# Mutating a minibinder against a bacterial Nudix hydrolase domain-containing protein

Target sequence: MTLEPDVTQALGVRPSVSAVIFDQRGRLLLQQRSDGGQWGLPGGSVEIGESLAEAARREVLEETGLVVVVRRLIGVYSEPALQVVRYPTGHVWHYVNVCFECGATSGALTTCDETLDLRYFSPRRLPGTLLPNHRVRIADARAGRAAAFIR

Starting minibinder, 71 residues: SNLTPAERRRPGAEVVRGFMNQTRRQIAATKARIAARGPGADGEADQMDRRRLRHLQRRLATFQPIYDALT

Structure prediction before any mutation:
Amino acid sequence: MTLEPDVTQALGVRPSVSAVIFDQRGRLLLQQRSDGGQWGLPGGSVEIGESLAEAARREVLEETGLVVVVRRLIGVYSEPALQVVRYPTGHVWHYVNVCFECGATSGALTTCDETLDLRYFSPRRLPGTLLPNHRVRIADARAGRAAAFIR
Amino acid sequence: SNLTPAERRRPGAEVVRGFMNQTRRQIAATKARIAARGPGADGEADQMDRRRLRHLQRRLATFQPIYDALT
């Protein structure tokens, strides 16, 4: 998937979540997407009947096999230059993404059909094919700031 | 910890069971909408519900082995 600079191409605005999960050594969990091999944070669309925290826990469970708790809000990401996304199908959406730091409490890493790989990466050695809008969220997660980012 | 491995996993298993039960309710509701339209329906709403049903069934199938590993 790619960033779409022409915001008028979007079919609508969708709420979404993402999760930053650190292991005990400070590495973060990323997933490799099957639809182009790009790396990104676990996450997805909020569904009817879910709180943001429930959506984050469900998406992490579904995509990674991990049961998590939500630790804190990292930020809210709505800037059109980074949040209007074109999928390989040609559909374009403007995502308002809410990013949480989460901690794994149980489960074991298991890929889903849409995921080629799951790995923990050192934050100093992130993959070059990391989605650029997710790189911003990861930097924000590591900033050491108590207040959530509004972007 | 004072807990056995199984006891440590039980709270996680109950979280997964909660998501599985929610998914089952969504499957039942989606099937009911499809059934209410009757055989031969082929409009956009019916096509969306059939895609949603397949998605929900895959989600439940994803959760089952995660739950089993925790019990």

The site centres on a target helix carrying Arg57, Arg58, Leu61 and Glu62, with Glu47 and Gly65 in nearby loops and Val67 on a strand. The binder meets it with Val15, Val16 and Phe19 from helix 1 and Arg59, Thr62, Phe63 and Ile66 from helix 2.

All structures and outcomes here are computed predictions, not experimental measurements. Each trial mutates the parent, meaning the best design so far, and is compared with it.

## Trial 1: R59Y

Problem: Does R59Y gain or lose affinity relative to the parent?

Solution: It loses a great deal of predicted affinity. On helix 2, Arg59 forms salt bridges with target Glu47 and Glu62, despite lying near the target's positive Arg58. Neutral tyrosine cannot replace those bridges, a plausible cause, although the variant cannot be placed reliably on the target.

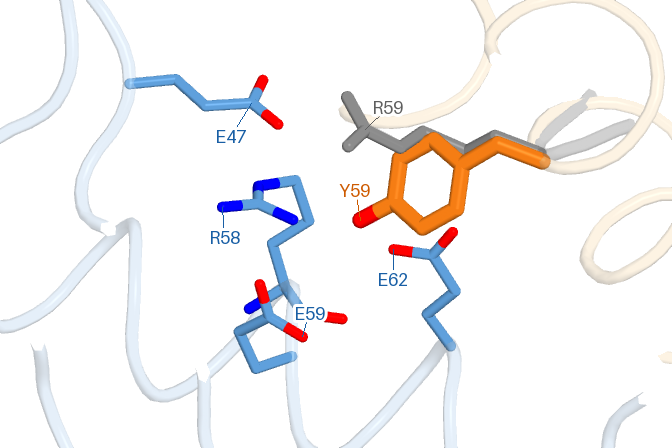
R59Y laid onto the parent's pose, with the old side chain gray, the new one orange and target Glu47, Arg58, Glu59 and Glu62 blue. These views use one predicted model apiece and draw its polar contacts as dashes; the text goes by what most predictions agree on, which may be fewer bonds.

## Trial 2: F63L

Problem: What is the likely effect of F63L?

Solution: Binding is predicted to weaken. Phe63 on helix 2 rests against target Leu61 and Glu62, while the smaller leucine reaches only Leu61. A new hydrogen bond from binder His55 to target Glu47 apparently fails to compensate.

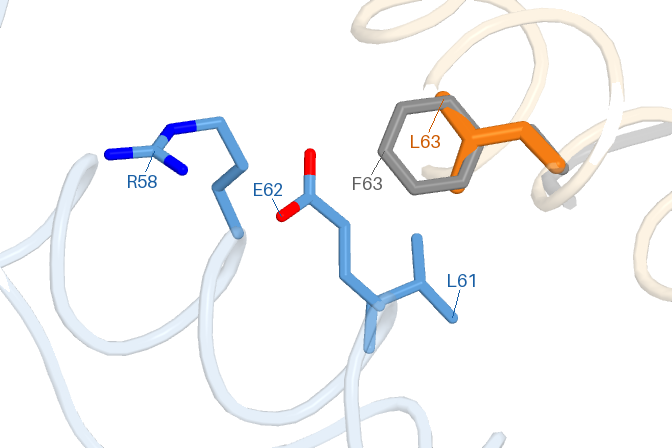
F63L beside target Arg58, Leu61 and Glu62.

## Trial 3: T62R

Problem: If you try T62R, what outcome do you anticipate?

Solution: Predicted binding improves, and this variant becomes the parent. Thr62 on helix 2 simply leans on target Glu62. Arginine keeps that contact, lies against target Thr110 and Cys112, and hydrogen-bonds to the backbones of target Glu62, Thr110 and Thr111 and the side chain of Thr110. Its length and multiple hydrogen-bond donors seem to suit a loop that threonine cannot reach.

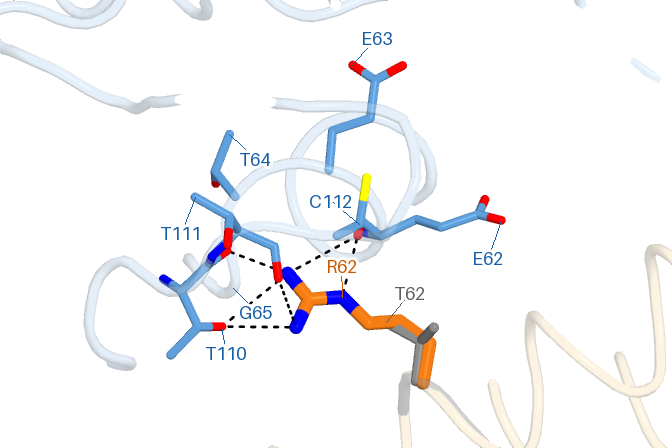
T62R beside target Glu62, Thr110, Thr111 and Cys112.

## Trial 4: F63L with Arg62 present

Problem: Would F63L tighten or compromise the new parent's hold?

Solution: It severely compromises the modelled hold. Leucine again keeps target Leu61 but loses Glu62. Binder Arg62 also stops packing against Glu62, and a salt bridge this parent makes between its Arg52 and target Glu47 disappears. The aromatic ring may help seat its neighbour as well as cover the target helix.

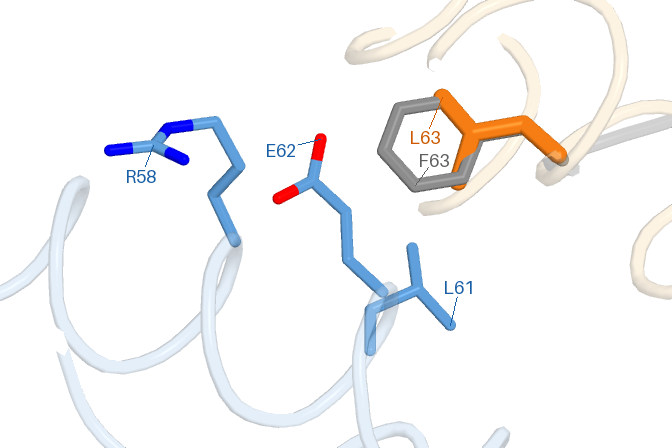
F63L with target Arg58, Leu61 and Glu62.

## Trial 5: R52Q

Problem: What verdict would you give R52Q?

Solution: Neutral; predicted binding is about flat. Glutamine at this helix 2 position gives up the salt bridge to target Glu47 and finds no lasting contact. The bridge seems to add little, as is common when water competes for charged groups.

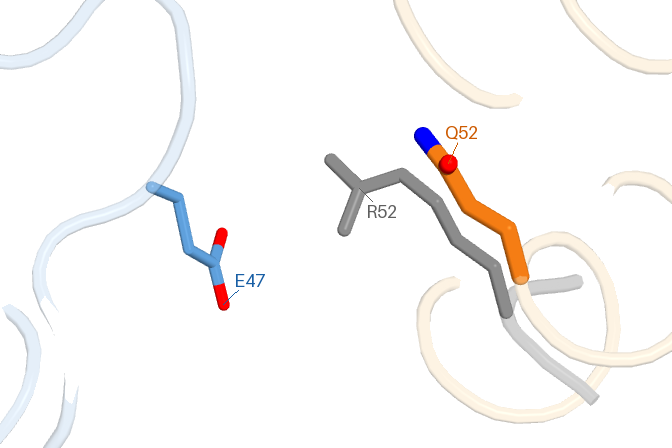
R52Q with target Glu47.

## Trial 6: R62I

Problem: How does R62I change affinity?

Solution: It sharply lowers predicted affinity. Isoleucine touches only target Glu62, and its side chain makes no hydrogen bonds. Binder Arg52 also loses its bridge, but trial 5 suggests that the vanished Arg62 network is the real cost.

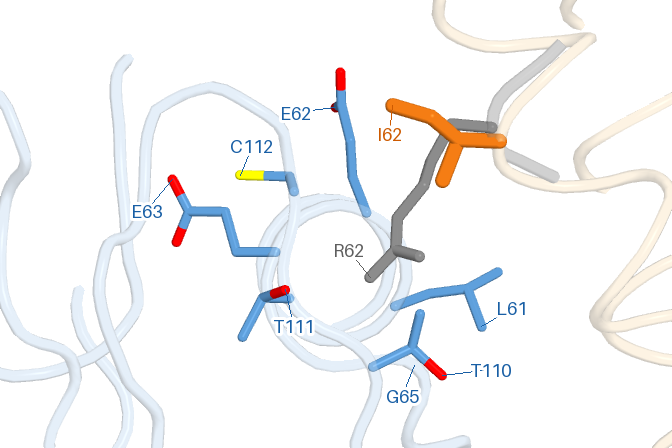
R62I with target Glu62, Thr110, Thr111 and Cys112.

## Trial 7: F63A

Problem: Explain whether F63A gains or loses affinity.

Solution: Computed affinity falls steeply. Alanine holds neither target Leu61 nor Glu62. Binder Phe19 also loses target Arg57, and binder Arg62 loses its packing and backbone hydrogen bond with Glu62, suggesting that the ring supports the surrounding interface.

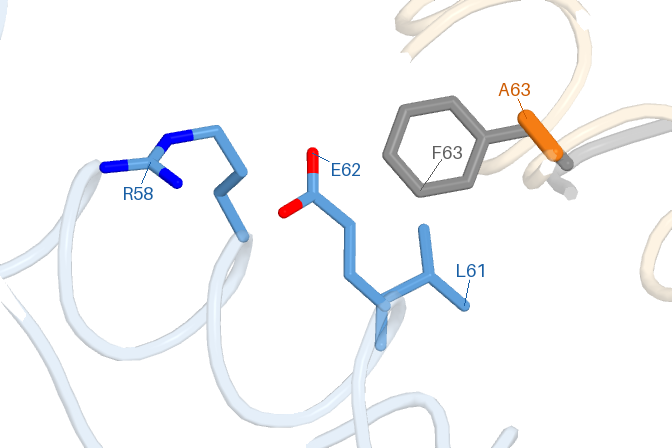
F63A with target Arg58, Leu61 and Glu62.

## Trial 8: R52W

Problem: What effect is R52W likely to have?

Solution: No real change in binding is predicted. Tryptophan lies against target Glu47 in place of the salt bridge, so this position appears to tolerate bulk without rewarding it.

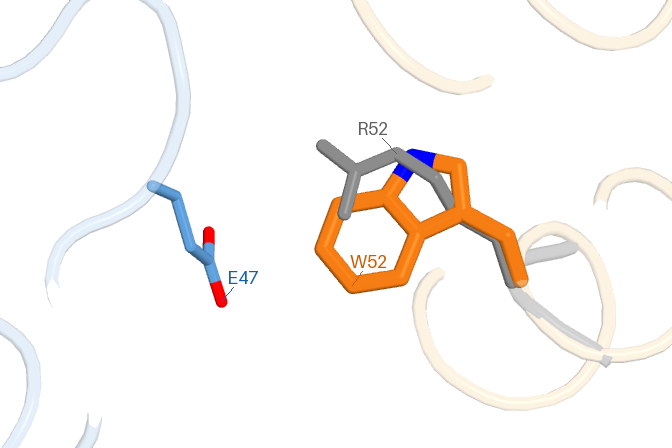
R52W with target Glu47.

## Trial 9: R52N

Problem: What would you anticipate from R52N?

Solution: Modelled binding is essentially unchanged. The short asparagine drops the bridge to target Glu47 and has no stable partner, again implying that the bridge is dispensable.

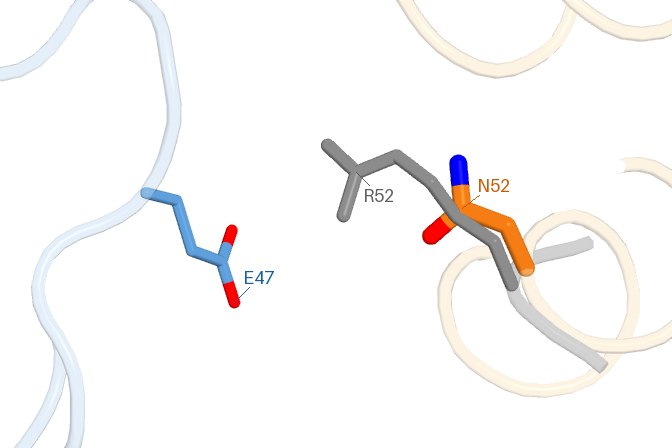
R52N with target Glu47.

## Trial 10: I66L

Problem: Would I66L alter the binder's hold?

Solution: The predicted hold stays about the same. Like isoleucine, leucine on helix 2 covers target Leu61 and Gly65, as befits their similar size and hydrophobicity. Binder Arg52's bridge and binder Arg62's hydrogen bond to the target Thr110 side chain disappear at no evident cost.

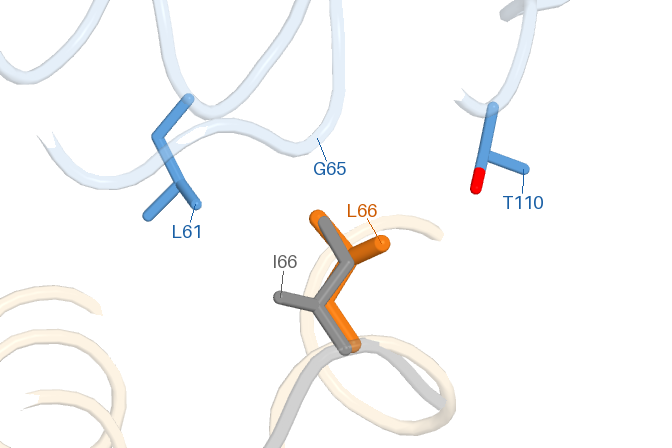
I66L with target Leu61, Gly65 and Thr110.

## Trial 11: F19L

Problem: What is your verdict on F19L?

Solution: Unfavourable; predicted binding goes down. Phe19 on helix 1 spans target Arg57, Arg58 and Leu61, whereas leucine misses Leu61. Binder Gln26 gains a hydrogen bond to target Glu47, but binder Arg62 loses one to target Thr110, and binder Ile66 leaves target Gly65. Reduced hydrophobic coverage probably explains the decline.

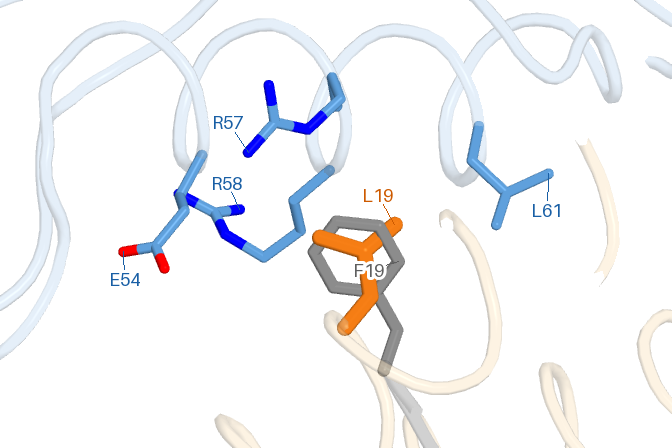
F19L beside target Glu54, Arg57, Arg58 and Leu61.

## Trial 12: L70F

Problem: How does L70F affect affinity?

Solution: It lowers computed affinity. Leu70, at the end of helix 2, only grazes target Val67, Ser106 and Gly107, while phenylalanine settles against Val67 and Ser106. These closer contacts do not explain the loss.

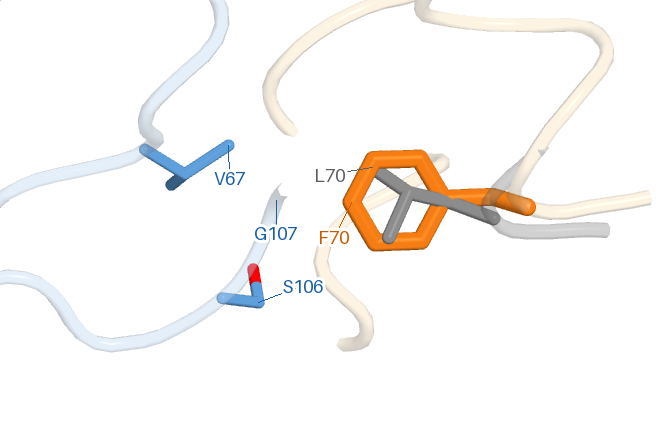
L70F beside target Val67, Ser106 and Gly107.

## Trial 13: P11A

Problem: Does P11A gain or lose affinity?

Solution: It gains predicted affinity and joins T62R in the parent. Neither residue at this helix 1 position holds onto the target, and binder Arg52 loses its bridge, so contacts offer no explanation. Alanine may let the start of the helix adopt a more suitable shape than rigid proline allows.

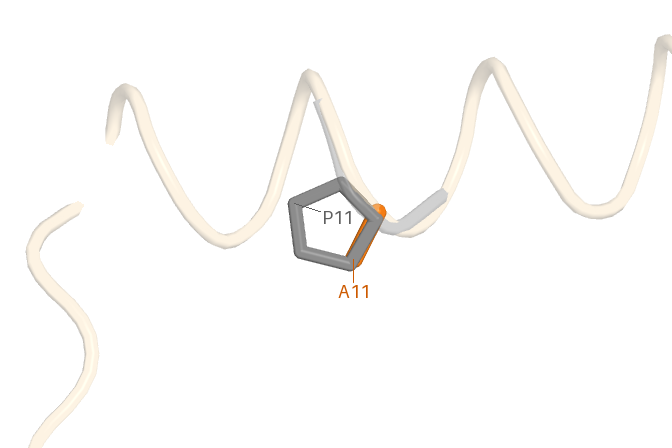
P11A in the binder, with no target residue close enough to draw.

## Trial 14: E14A

Problem: What is the likely effect of E14A?

Solution: Little change in binding is expected. Neither glutamate nor alanine at this helix 1 position steadily engages the target, so the charge seems unnecessary.

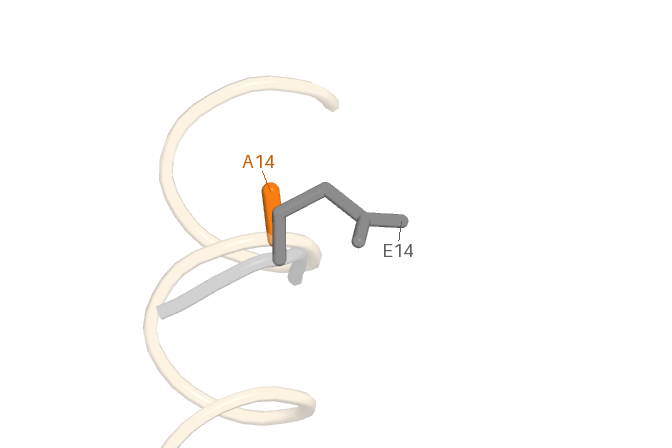
E14A in the binder, with no target residue close enough to draw.

## Trial 15: A28V

Problem: If you try A28V, what happens to binding?

Solution: The prediction is essentially no change. Ala28 on helix 1 makes no lasting target contact, and the larger valine adds none.

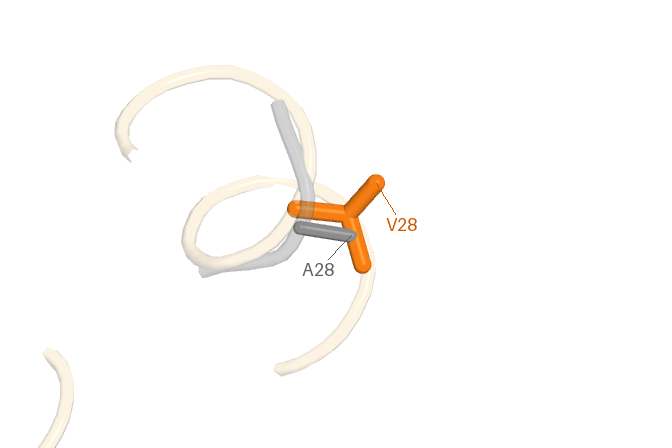
A28V in the binder, with no target residue close enough to draw.

## Trial 16: I66K

Problem: Would I66K loosen or tighten the binder's hold?

Solution: It greatly loosens the predicted hold. Lysine retains target Leu61 and Gly65 and adds a hydrogen bond to the target Glu62 backbone. Binder Arg62 trades its backbone bonds to target Glu62 and Thr110 for salt bridges with target Glu62 and Asp113. Binder Arg59 stops packing against Glu62, while binder His55 hydrogen-bonds to target Glu47. A charge on a hydrophobic patch and a rearranged Arg62 probably outweigh the new polar contacts.

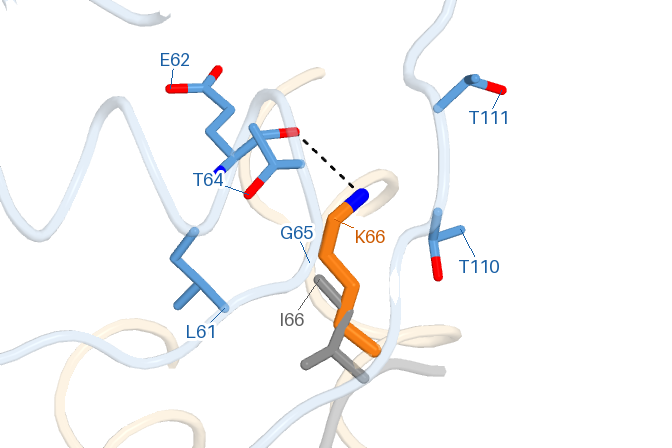
I66K with target Leu61, Glu62, Gly65 and Thr110.

## Trial 17: G12V

Problem: What verdict does G12V earn?

Solution: Strongly unfavourable; modelled binding drops. Gly12 on helix 1 just brushes target Val67 and Ser106. Valine presses against both, and binder Ile66 loses target Gly65, suggesting that the added bulk wedges the surfaces apart.

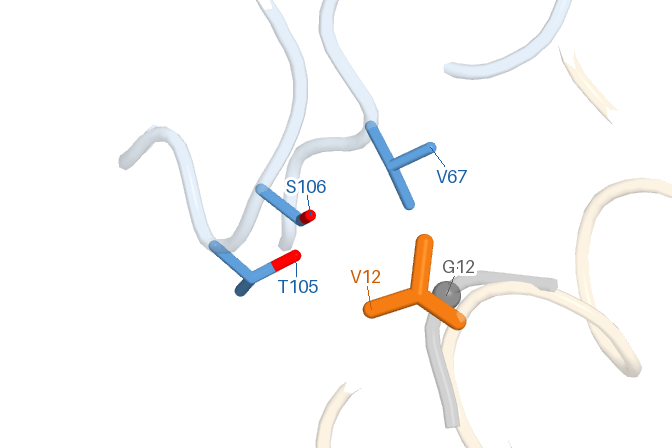
G12V beside target Val67, Thr105 and Ser106.

## Trial 18: R62Y

Problem: How does R62Y change affinity?

Solution: It greatly lowers predicted affinity. The variant's position on the target is uncertain, so its contacts cannot be read. Tyrosine's single hydroxyl presumably cannot reproduce arginine's hydrogen bonds to target Glu62, Thr110 and Thr111.

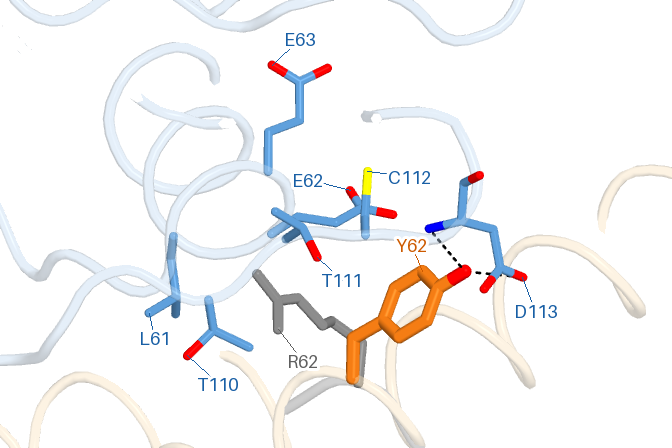
R62Y with target Glu62, Thr110, Thr111, Cys112 and Asp113.

## Trial 19: Q22R

Problem: Explain whether Q22R gains or loses affinity.

Solution: Neither; predicted affinity is roughly conserved. Gln22 on helix 1 scarcely reaches target Glu50. Arginine rests on it, forms a salt bridge with target Glu54 and hydrogen-bonds to the backbones of target Ile48 and Gly49. The cost of ordering and desolvating a flexible side chain may cancel these gains.

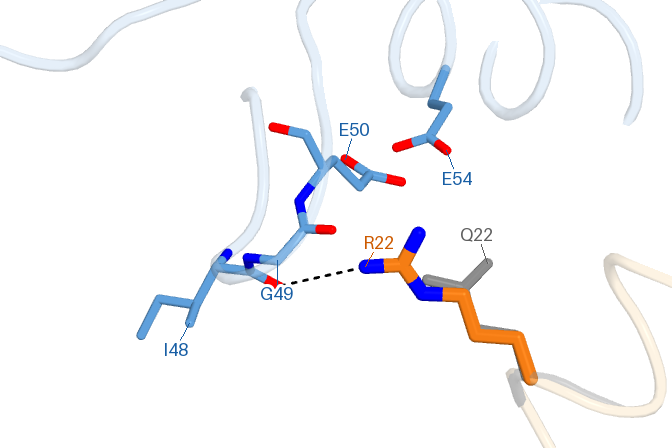
Q22R beside target Ile48, Gly49, Glu50 and Glu54.

## The final design

The best design carries T62R and P11A and is predicted to bind far better than the starting one.

Final sequence: SNLTPAERRRAGAEVVRGFMNQTRRQIAATKARIAARGPGADGEADQMDRRRLRHLQRRLARFQPIYDALT

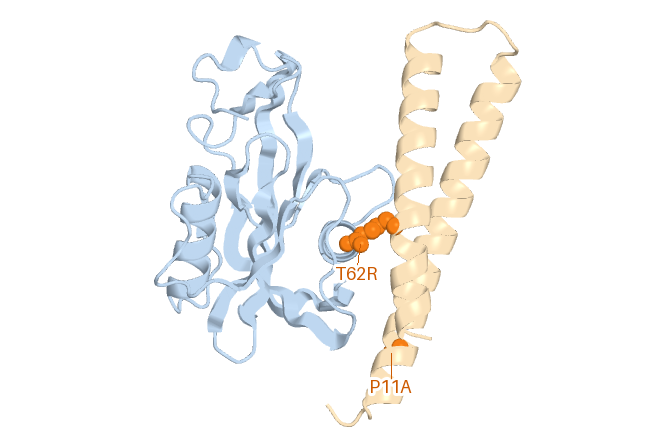
The final complex, with the target pale blue, the binder pale orange and the P11A and T62R side chains as orange spheres.

## What this target wants from a binder

The predictions favour hydrophobic cover around target Leu61: aromatic rings at binder positions 19 and 63, and isoleucine or leucine at 66. Binder Val15 and Val16 also pack against the target, though neither is tested. Beside this patch, the predictions favour two binder arginines, Arg59 pairing with target Glu47 and Glu62, and Arg62 bonding to the target backbone at Glu62, Thr110 and Thr111. Alanine is preferred to proline at binder position 11.

They argue against shrinking either phenylalanine, replacing those arginines with the uncharged residues tried, putting lysine at 66, or adding bulk at 12 or 70, opposite target Val67 and Ser106. Binder positions 14, 22, 28 and 52 tolerate the mutations tried, and extra contacts alone do not guarantee stronger predicted binding.